Biochemist: A tryptophan sits among phenylalanines at this site on our target, a SnoaL-like domain protein from an unclassified Amycolatopsis. We start with a 68-residue minibinder.

The target sequence: METVAEQFNARINAHDLTGLGRLMSDDHRFVDTGGNVVAGKRACLAAWSEFFVAFPEYRNVVDSVTTEGSRISITGHSICPGHPALEGPARWTAVISADELVAEWHVQQG

The starting binder: MSEEDEEEIRELREQLERNIRQLIEKLQEYQENKENEEGGEKKRYFVQEIIFLLATIKVLIEEIAALQ

Predicted starting complex, target first:
Amino acid sequence: METVAEQFNARINAHDLTGLGRLMSDDHRFVDTGGNVVAGKRACLAAWSEFFVAFPEYRNVVDSVTTEGSRISITGHSICPGHPALEGPARWTAVISADELVAEWHVQQG
Amino acid sequence: MSEEDEEEIRELREQLERNIRQLIEKLQEYQENKENEEGGEKKRYFVQEIIFLLATIKVLIEEIAALQ
């Protein structure tokens, strides 16, 4: 059974903005490796849209998934042919809301 | 322009300033890590994070413009 975090990553890999939006809580936030926050579902979807346009072959490969309470962590790596600066080990953490939506998507160093 | 619109614009401008500061800091960090072999891993995150900050700034500018 796929977790909501795995479903969210599958929408990233599909470059599926509508699917991402359906999985986001209204107050969704993107949290980068430095703790910087992109706040709001609209801003986050705009950012994913620009990212997918820039890197149409970008995808995240899942190696393992760990769940602790409302946090689901994914360890894996990123692939983007032609753009080795975007490739390599990564960790993502989804903070899940009470309604089973992704409230936060964190990118962390692998 | 209503009082609610003026307050919303002020809040959006504060968010815009924060995001611009974050972008400047991220670009400075990118430049510093570019000079360091360990920075290779951090370069990967910098690209995505910079795009996200730029897209957010664009959205905030558009929202402010729509209220004026």
């Amino acid at each position: 059974m796929e977790t909501v975090a795995e479903q969210f990553n599958a929408r990233i890999n599909a470059h599926d903005l509508t699917g991402l939006g359906r999985l986001m809580s209204d107050d969704h936030r993107f949290v980068d490796t430095g703790g910087n926050v992109v706040a709001g579902k609209r801003a986050c979807l705009a950012a994913w849209s620009e990212f997918f346009v820039a890197f149409p072959e970008y995808r995240n490969v899942v190696d393992s998934v760990t769940t602790e309470g409302s946090r689901i962590s994914i360890t894996g790596h990123s692939i983007c042919p032609g753009h080795p600066a975007l490739e390599g080990p990564a960790r993502w953490t989804a903070v899940i809301s009470a309604d089973e939506l992704v409230a936060e998507w964190h990118v962390q160093q692998g | 322009m209503s009082e609610e619109d003026e307050e919303e614009i002020r809040e959006l401008r504060e968010q815009l300033e924060r995001n611009i500061r974050q972008l400047i800091e991220k670009l400075q960090e990118y430049q510093e890590n570019k000079e360091n072999e360990e920075g290779g891993e951090k370069k990967r995150y910098f690209v995505q994070e910079i795009i996200f900050l730029l897209a957010t700034i664009k959205v905030l500018i558009e929202e402010i413009a729509a209220l004026q």

Structural biologist: All structures and outcomes here are model predictions, untested by experiment. Each candidate is made from the current lead and compared with it, and its swaps carry forward only if it is favored.

Biochemist: What happens with F to S at position 52 and E to D at position 63 of the binder?

Structural biologist: F52 rests against the target's F30, A47, W48 and F51, while E63 forms a salt bridge with target R42. The candidate is expected to be a weaker binder. It has no reliable pose, perhaps because a small, polar serine cannot fill that aromatic patch.

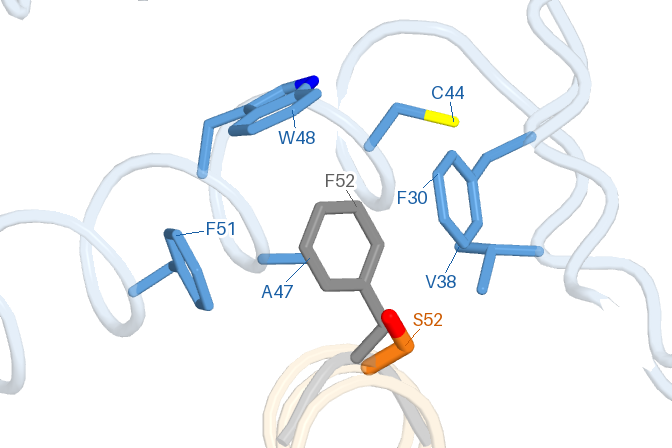
F to S at position 52 beside target F30, W48 and F51, with the old side chain gray, the new orange and the target blue. The close-ups each come from a single predicted structure, whose polar contacts are dashed; only those that persist from model to model count as bonds in the text.

Biochemist: And E to H at position 49 with F to Y at position 52?

Structural biologist: E49 hydrogen-bonds to target T33, near D32, and F52 occupies the aromatic patch. The calculation disfavors the pair. Again the pose is uncertain. Burying tyrosine's hydroxyl could be costly, but histidine might equally disrupt the bonds to T33.

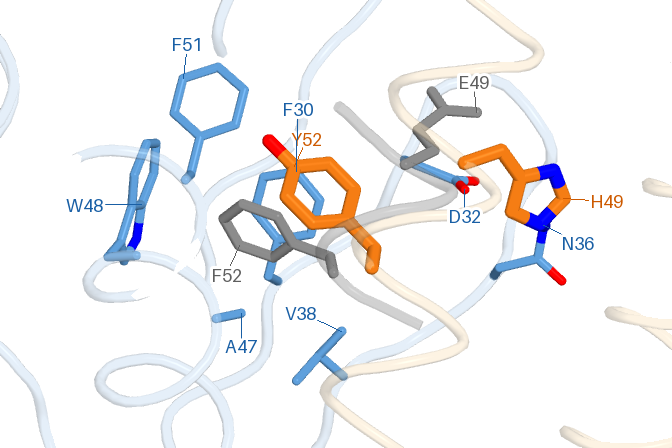
E to H at position 49 and F to Y at position 52, with target F30, D32 and W48.

Biochemist: What about Q to K at position 31?

Structural biologist: Q31, in the binder's first helix, has no steady contact with the target. This candidate is expected to be a stronger binder and becomes the current lead. K31 makes no steady contact either, so any effect is presumably indirect. Elsewhere, binder N19, V59 and E62 pick up target V37, A43 and R42, respectively.

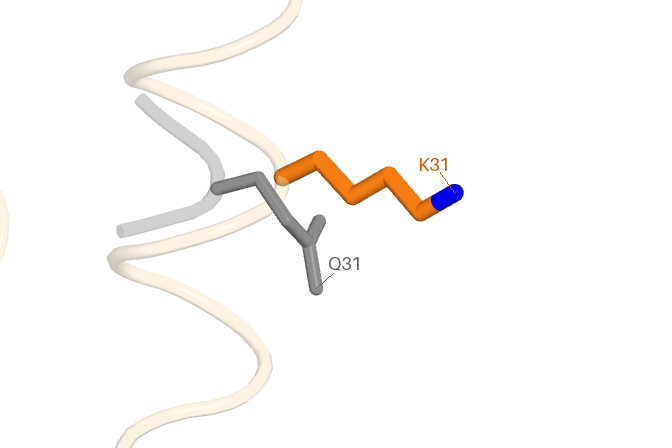
Q to K at position 31, with no target residue near enough to show.

Biochemist: How do E to D at position 49 and T to Y at position 56 fare?

Structural biologist: Both lie in the second helix, E49 against target D32 and T33, and T56 against V38. The calculation strongly favors the pair, so both enter the current lead. D49 keeps the same partners, while Y56 spreads over target V38, A39 and A43. The ring plausibly buries more surface, though neither swap is assessed alone.

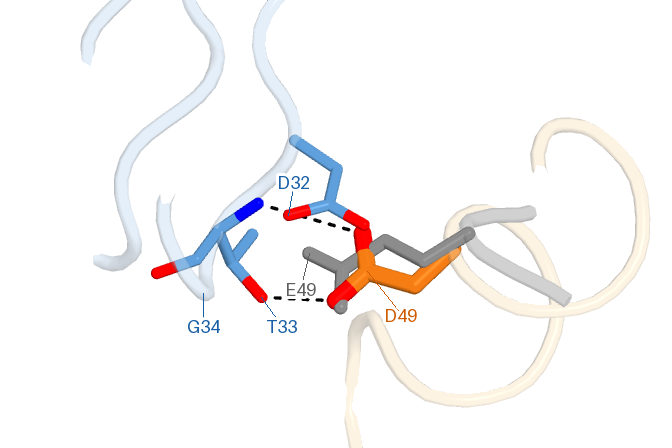
E to D at position 49, with target D32, T33 and G34.

Biochemist: Take R to K at position 21 and K to R at position 42.

Structural biologist: Binder R21 has no steady partner, and K42, in the loop, only grazes target Q109. Predicted binding is about the same. Neither replacement holds on to the target, and both preserve the charge, which probably explains the tie.

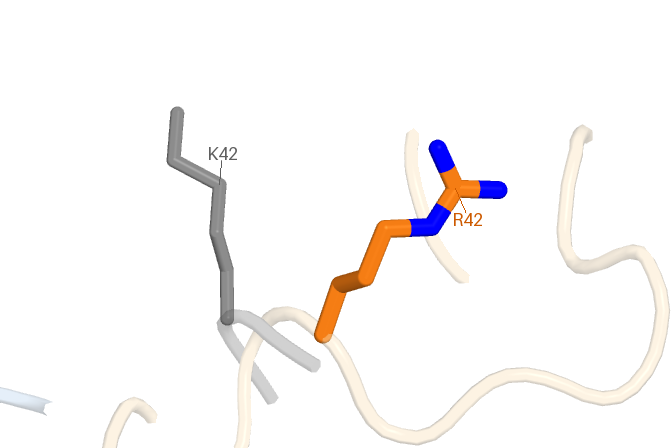
K to R at position 42, the old binder overlaid on the new pose, with no target residue near enough to show.

Biochemist: What does E to D at position 63 do alone?

Structural biologist: E63 pairs with target R42. The calculation has no real preference. The shorter D63 keeps that salt bridge, although binder E62 loses its own. This suggests that the serine at 52 caused the earlier setback, albeit in a different background.

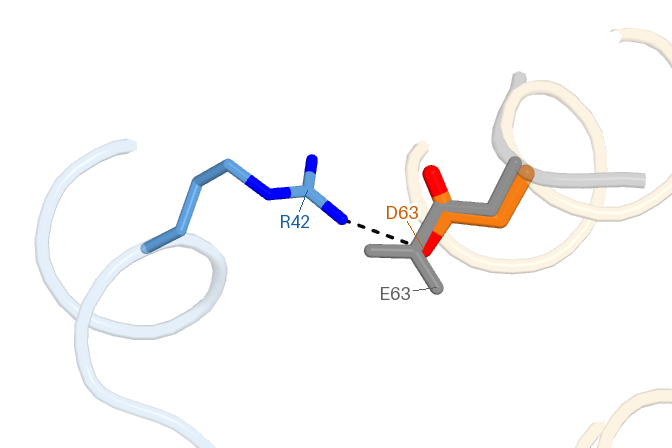
E to D at position 63, beside target R42.

Biochemist: Suppose we combine K to S at position 42, V to I at position 47 and D to N at position 49.

Structural biologist: K42 brushes target Q109, V47 sits against F55 and L86, and D49 bonds to T33 beside D32. The candidate is expected to bind about as well. S42 has no steady partner, and I47 keeps valine's. N49 removes the clash of negative charges with D32 but loses the bond to T33's backbone, so the effects may cancel.

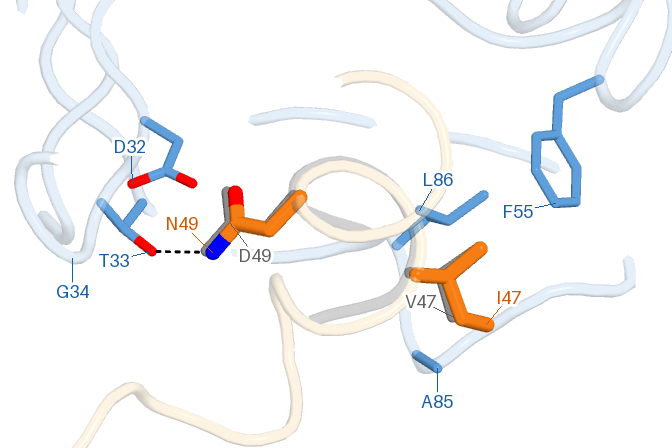
V to I at position 47 and D to N at position 49, with target D32, T33, F55 and L86.

Biochemist: And K to E at position 42 with E to Q at position 63?

Structural biologist: K42 skims target Q109, and E63 bridges to target R42. The pair is neither favored nor disfavored. E42 still skims Q109, while neutral Q63 hardly reaches the arginine. That salt bridge seems dispensable, perhaps because water competes with exposed charges.

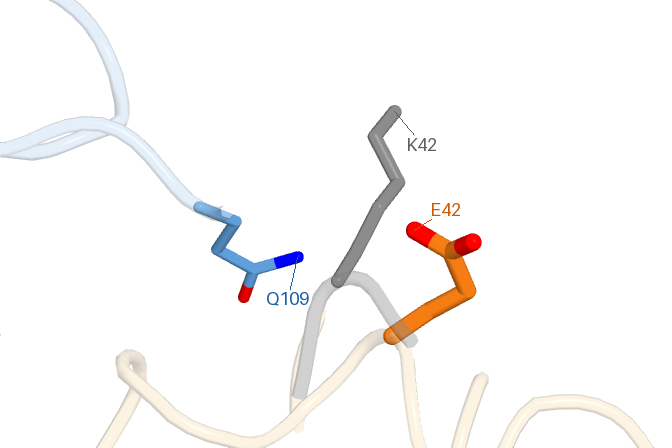
K to E at position 42, near target Q109.

Biochemist: What comes of I to K at position 51 and F to S at position 52?

Structural biologist: I51 lies against target E50, F51 and F55, next to F52 in the aromatic patch. This is expected to be a much weaker binder. No dependable pose emerges. Putting charged and polar groups there probably strips away the interface's hydrophobic center.

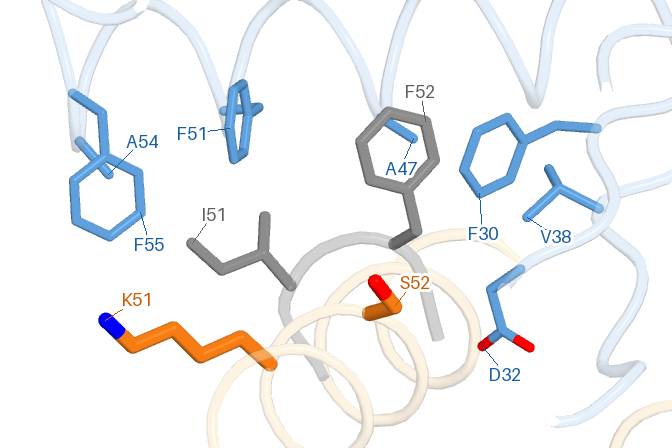
I to K at position 51 and F to S at position 52, with target F30, F51 and F55.

Biochemist: Consider F to L at position 52, A to G at position 55 and K to R at position 58.

Structural biologist: F52 fills the patch, A55 touches target A47, and K58 just reaches E50. The calculation strongly disfavors this combination. L52 loses target F51, and G55 makes only faint contact, although R58 gains a salt bridge with E50. Poorer packing and a helix loosened by glycine may both contribute.

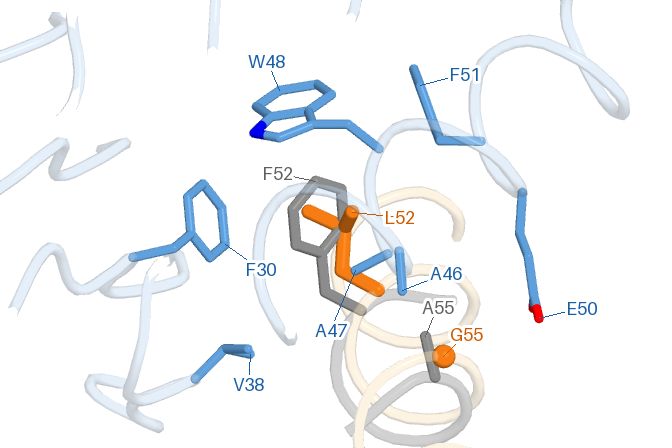
F to L at position 52 and A to G at position 55, with target A47, W48, E50 and F51.

Biochemist: What about K to I at position 42?

Structural biologist: That lysine has only its glancing contact with target Q109. The expected binding hardly changes. I42 finds no steady partner, so it apparently has no surface to bury.

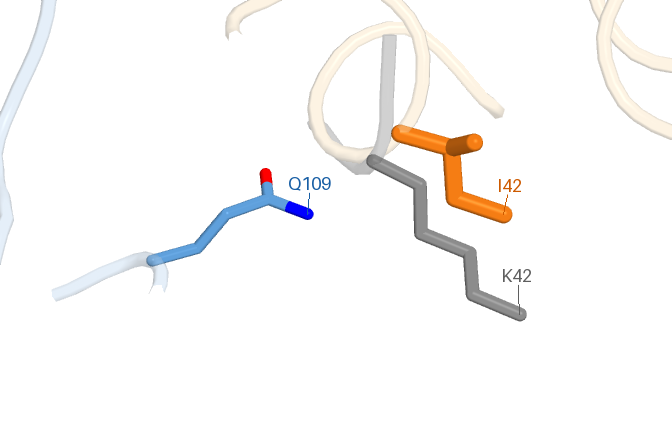
K to I at position 42, near target Q109.

Biochemist: And Q to R at position 22?

Structural biologist: Q22 leans from the first helix onto target N36. The calculation puts this level with the current lead. R22 leans on the same residue, and its charge finds no partner, which may be why nothing is gained.

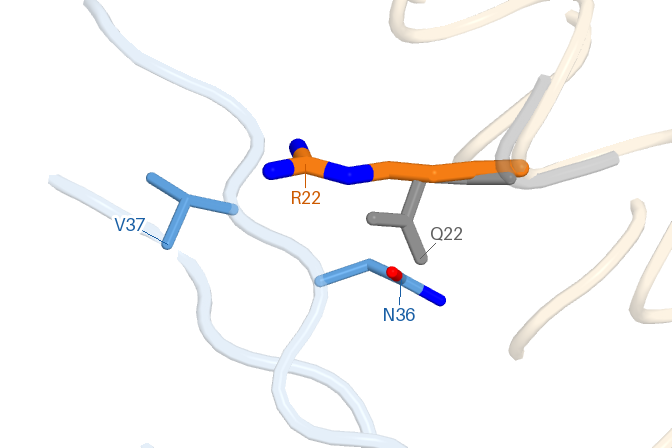
Q to R at position 22, with target N36 and V37.

Biochemist: How does A to W at position 55 fare?

Structural biologist: A55 faces A47 on a target helix. The candidate is expected to be a far weaker binder. W55 reaches target A47 and E50, but binder I51 loses E50, and E62 loses its bridge to target R42. The bulky ring probably crowds the helices.

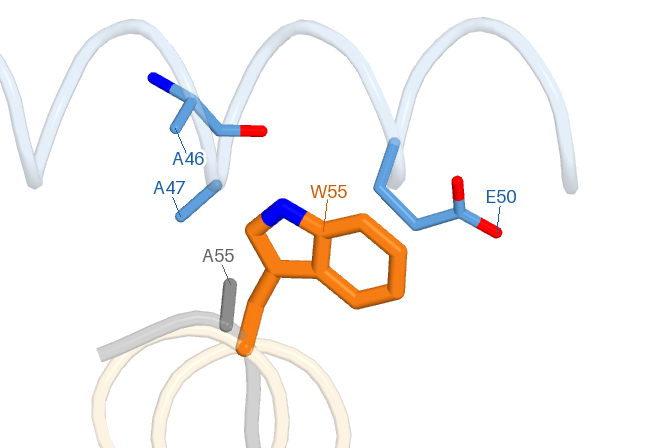
A to W at position 55, with target A46, A47 and E50.

Biochemist: What of Y to R at position 45?

Structural biologist: Y45, in the binder's loop, contacts target T33, A90 and Q109 and hydrogen-bonds to S78 and G88's backbone. The calculation is essentially indifferent. R45 retains those bonds and adds others to target Y58 and A85's backbone, possibly offsetting the lost ring packing.

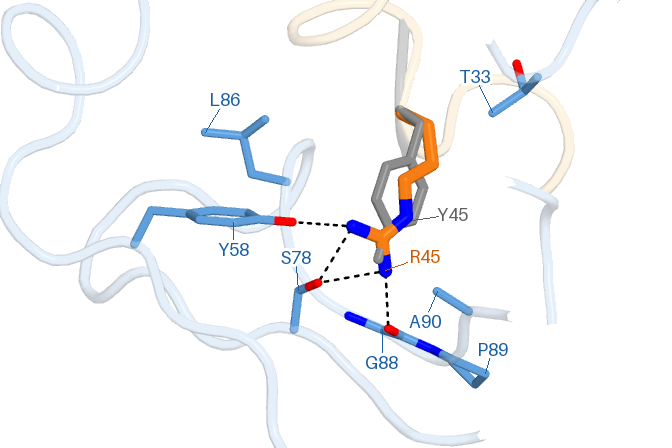
Y to R at position 45, with target T33, Y58, S78 and G88.

Biochemist: Take E to R at position 8, Y to G at position 45 and A to V at position 55.

Structural biologist: E8 has no steady partner, Y45 holds target S78 and G88, and A55 touches A47. The candidate is favored and becomes the current lead, with all three swaps. R8 still lacks a partner, and G45 makes little contact, but binder R44 now hydrogen-bonds to target Y58, S78 and L86's backbone. V55 covers target A46, A47 and E50. Glycine may make room for R44, and valine may fit more snugly, but the credit cannot be divided.

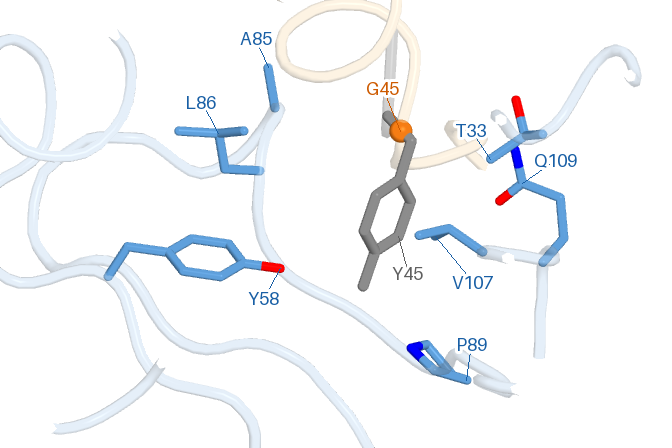
Y to G at position 45, with target T33, Y58, A85 and L86.

Biochemist: What about I to F at position 51 with E to D at position 63?

Structural biologist: I51 contacts target F51 and F55, and E63 pairs with R42. Predicted binding stays much the same. The new ring adds target E50 and A54, and D63 keeps the bridge. However, binder V47, F52 and V59 each give up some packing, suggesting an even trade.

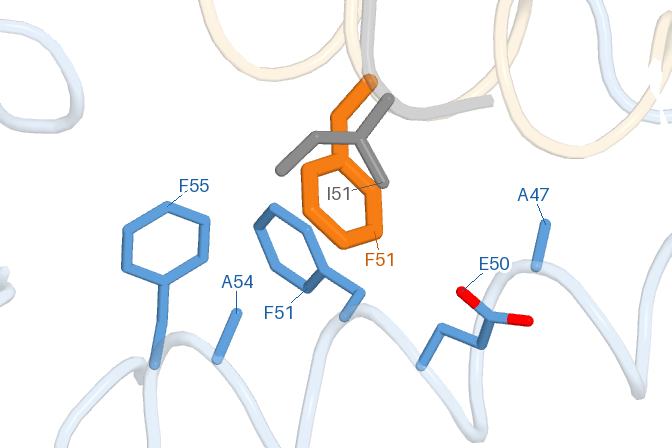
I to F at position 51, with target E50, F51, A54 and F55.

Biochemist: And K to R at position 42 in this background?

Structural biologist: K42 now has no steady target contact. The calculation favors neither version. The arginine merely brushes target A85, presumably too lightly to matter.

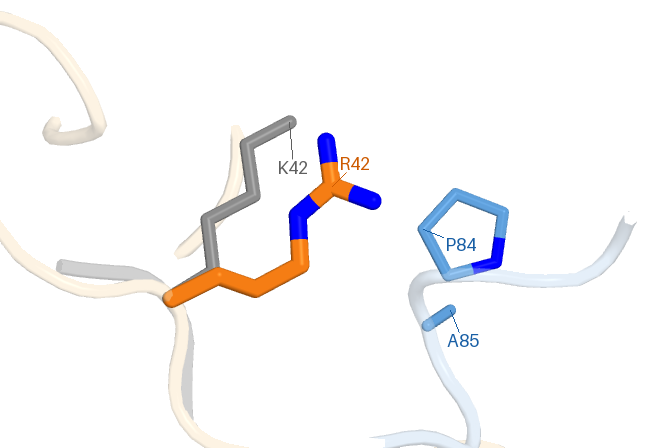
K to R at position 42, near target P84 and A85.

Biochemist: What does V to I at position 47 do by itself?

Structural biologist: V47 nestles against target F55 and L86. The candidate is expected to bind about equally well. I47 keeps both partners, so the extra carbon seems to add little, even though binder E62 bridges to target R42 again.

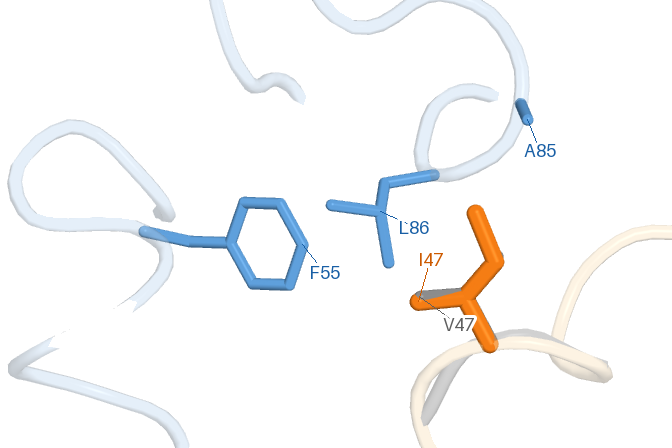
V to I at position 47, with target F55, A85 and L86.

Biochemist: And K to R at position 42 together with V to I at position 47?

Structural biologist: K42 is free of the target, while V47 touches F55 and L86. The calculation again finds a tie. The arginine has no steady partner and isoleucine keeps valine's, consistent with two neutral swaps.

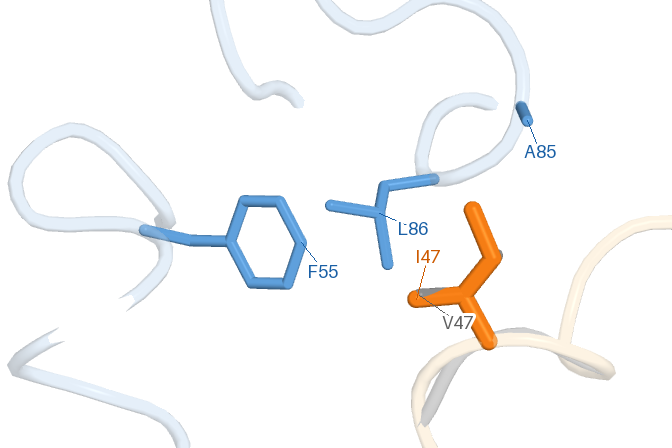
V to I at position 47 in the paired candidate, with target F55, A85 and L86.

Biochemist: Which design comes out best overall?

Structural biologist: The one carrying R8, K31, G45, D49, V55 and Y56. It is expected to be a much stronger binder than the starting design, and its interface is confidently predicted.

Its sequence: MSEEDEERIRELREQLERNIRQLIEKLQEYKENKENEEGGEKKRGFVQDIIFLLVYIKVLIEEIAALQ

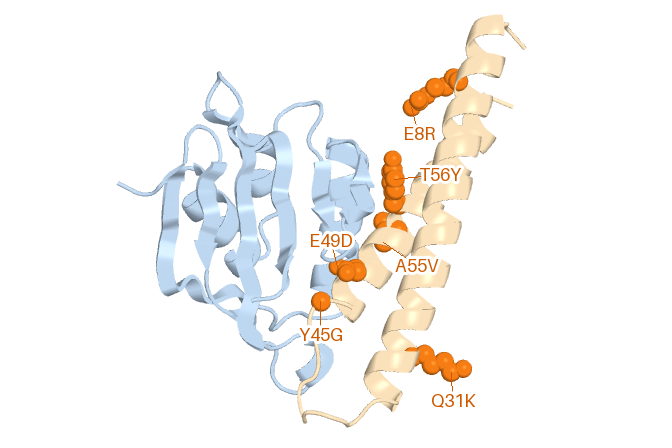
The final complex, with the target pale blue, the binder pale orange and side chains changed from the start as orange spheres.

Biochemist: So what does this target want from a binder?

Structural biologist: The predictions favor a hydrophobic face on the binder's second helix, centered on F52 against target F30, W48 and F51. Valine or isoleucine suits position 47, and isoleucine or phenylalanine suits 51. The favored designs bring in a compact valine at 55 and a broad tyrosine at 56, each alongside other swaps.

At the polar edge, aspartate or asparagine at 49 bonds to target T33, and binder R44, beside G45, reaches target Y58 and S78. Binder position 42 and the salt bridge from 63 appear to matter little.

The predictions argue against tryptophan at 55 and caution against lysine at 51 or glycine at 55, both seen only in combinations. Above all, they favor keeping F52: it is never swapped alone, but every candidate that replaces it is disfavored.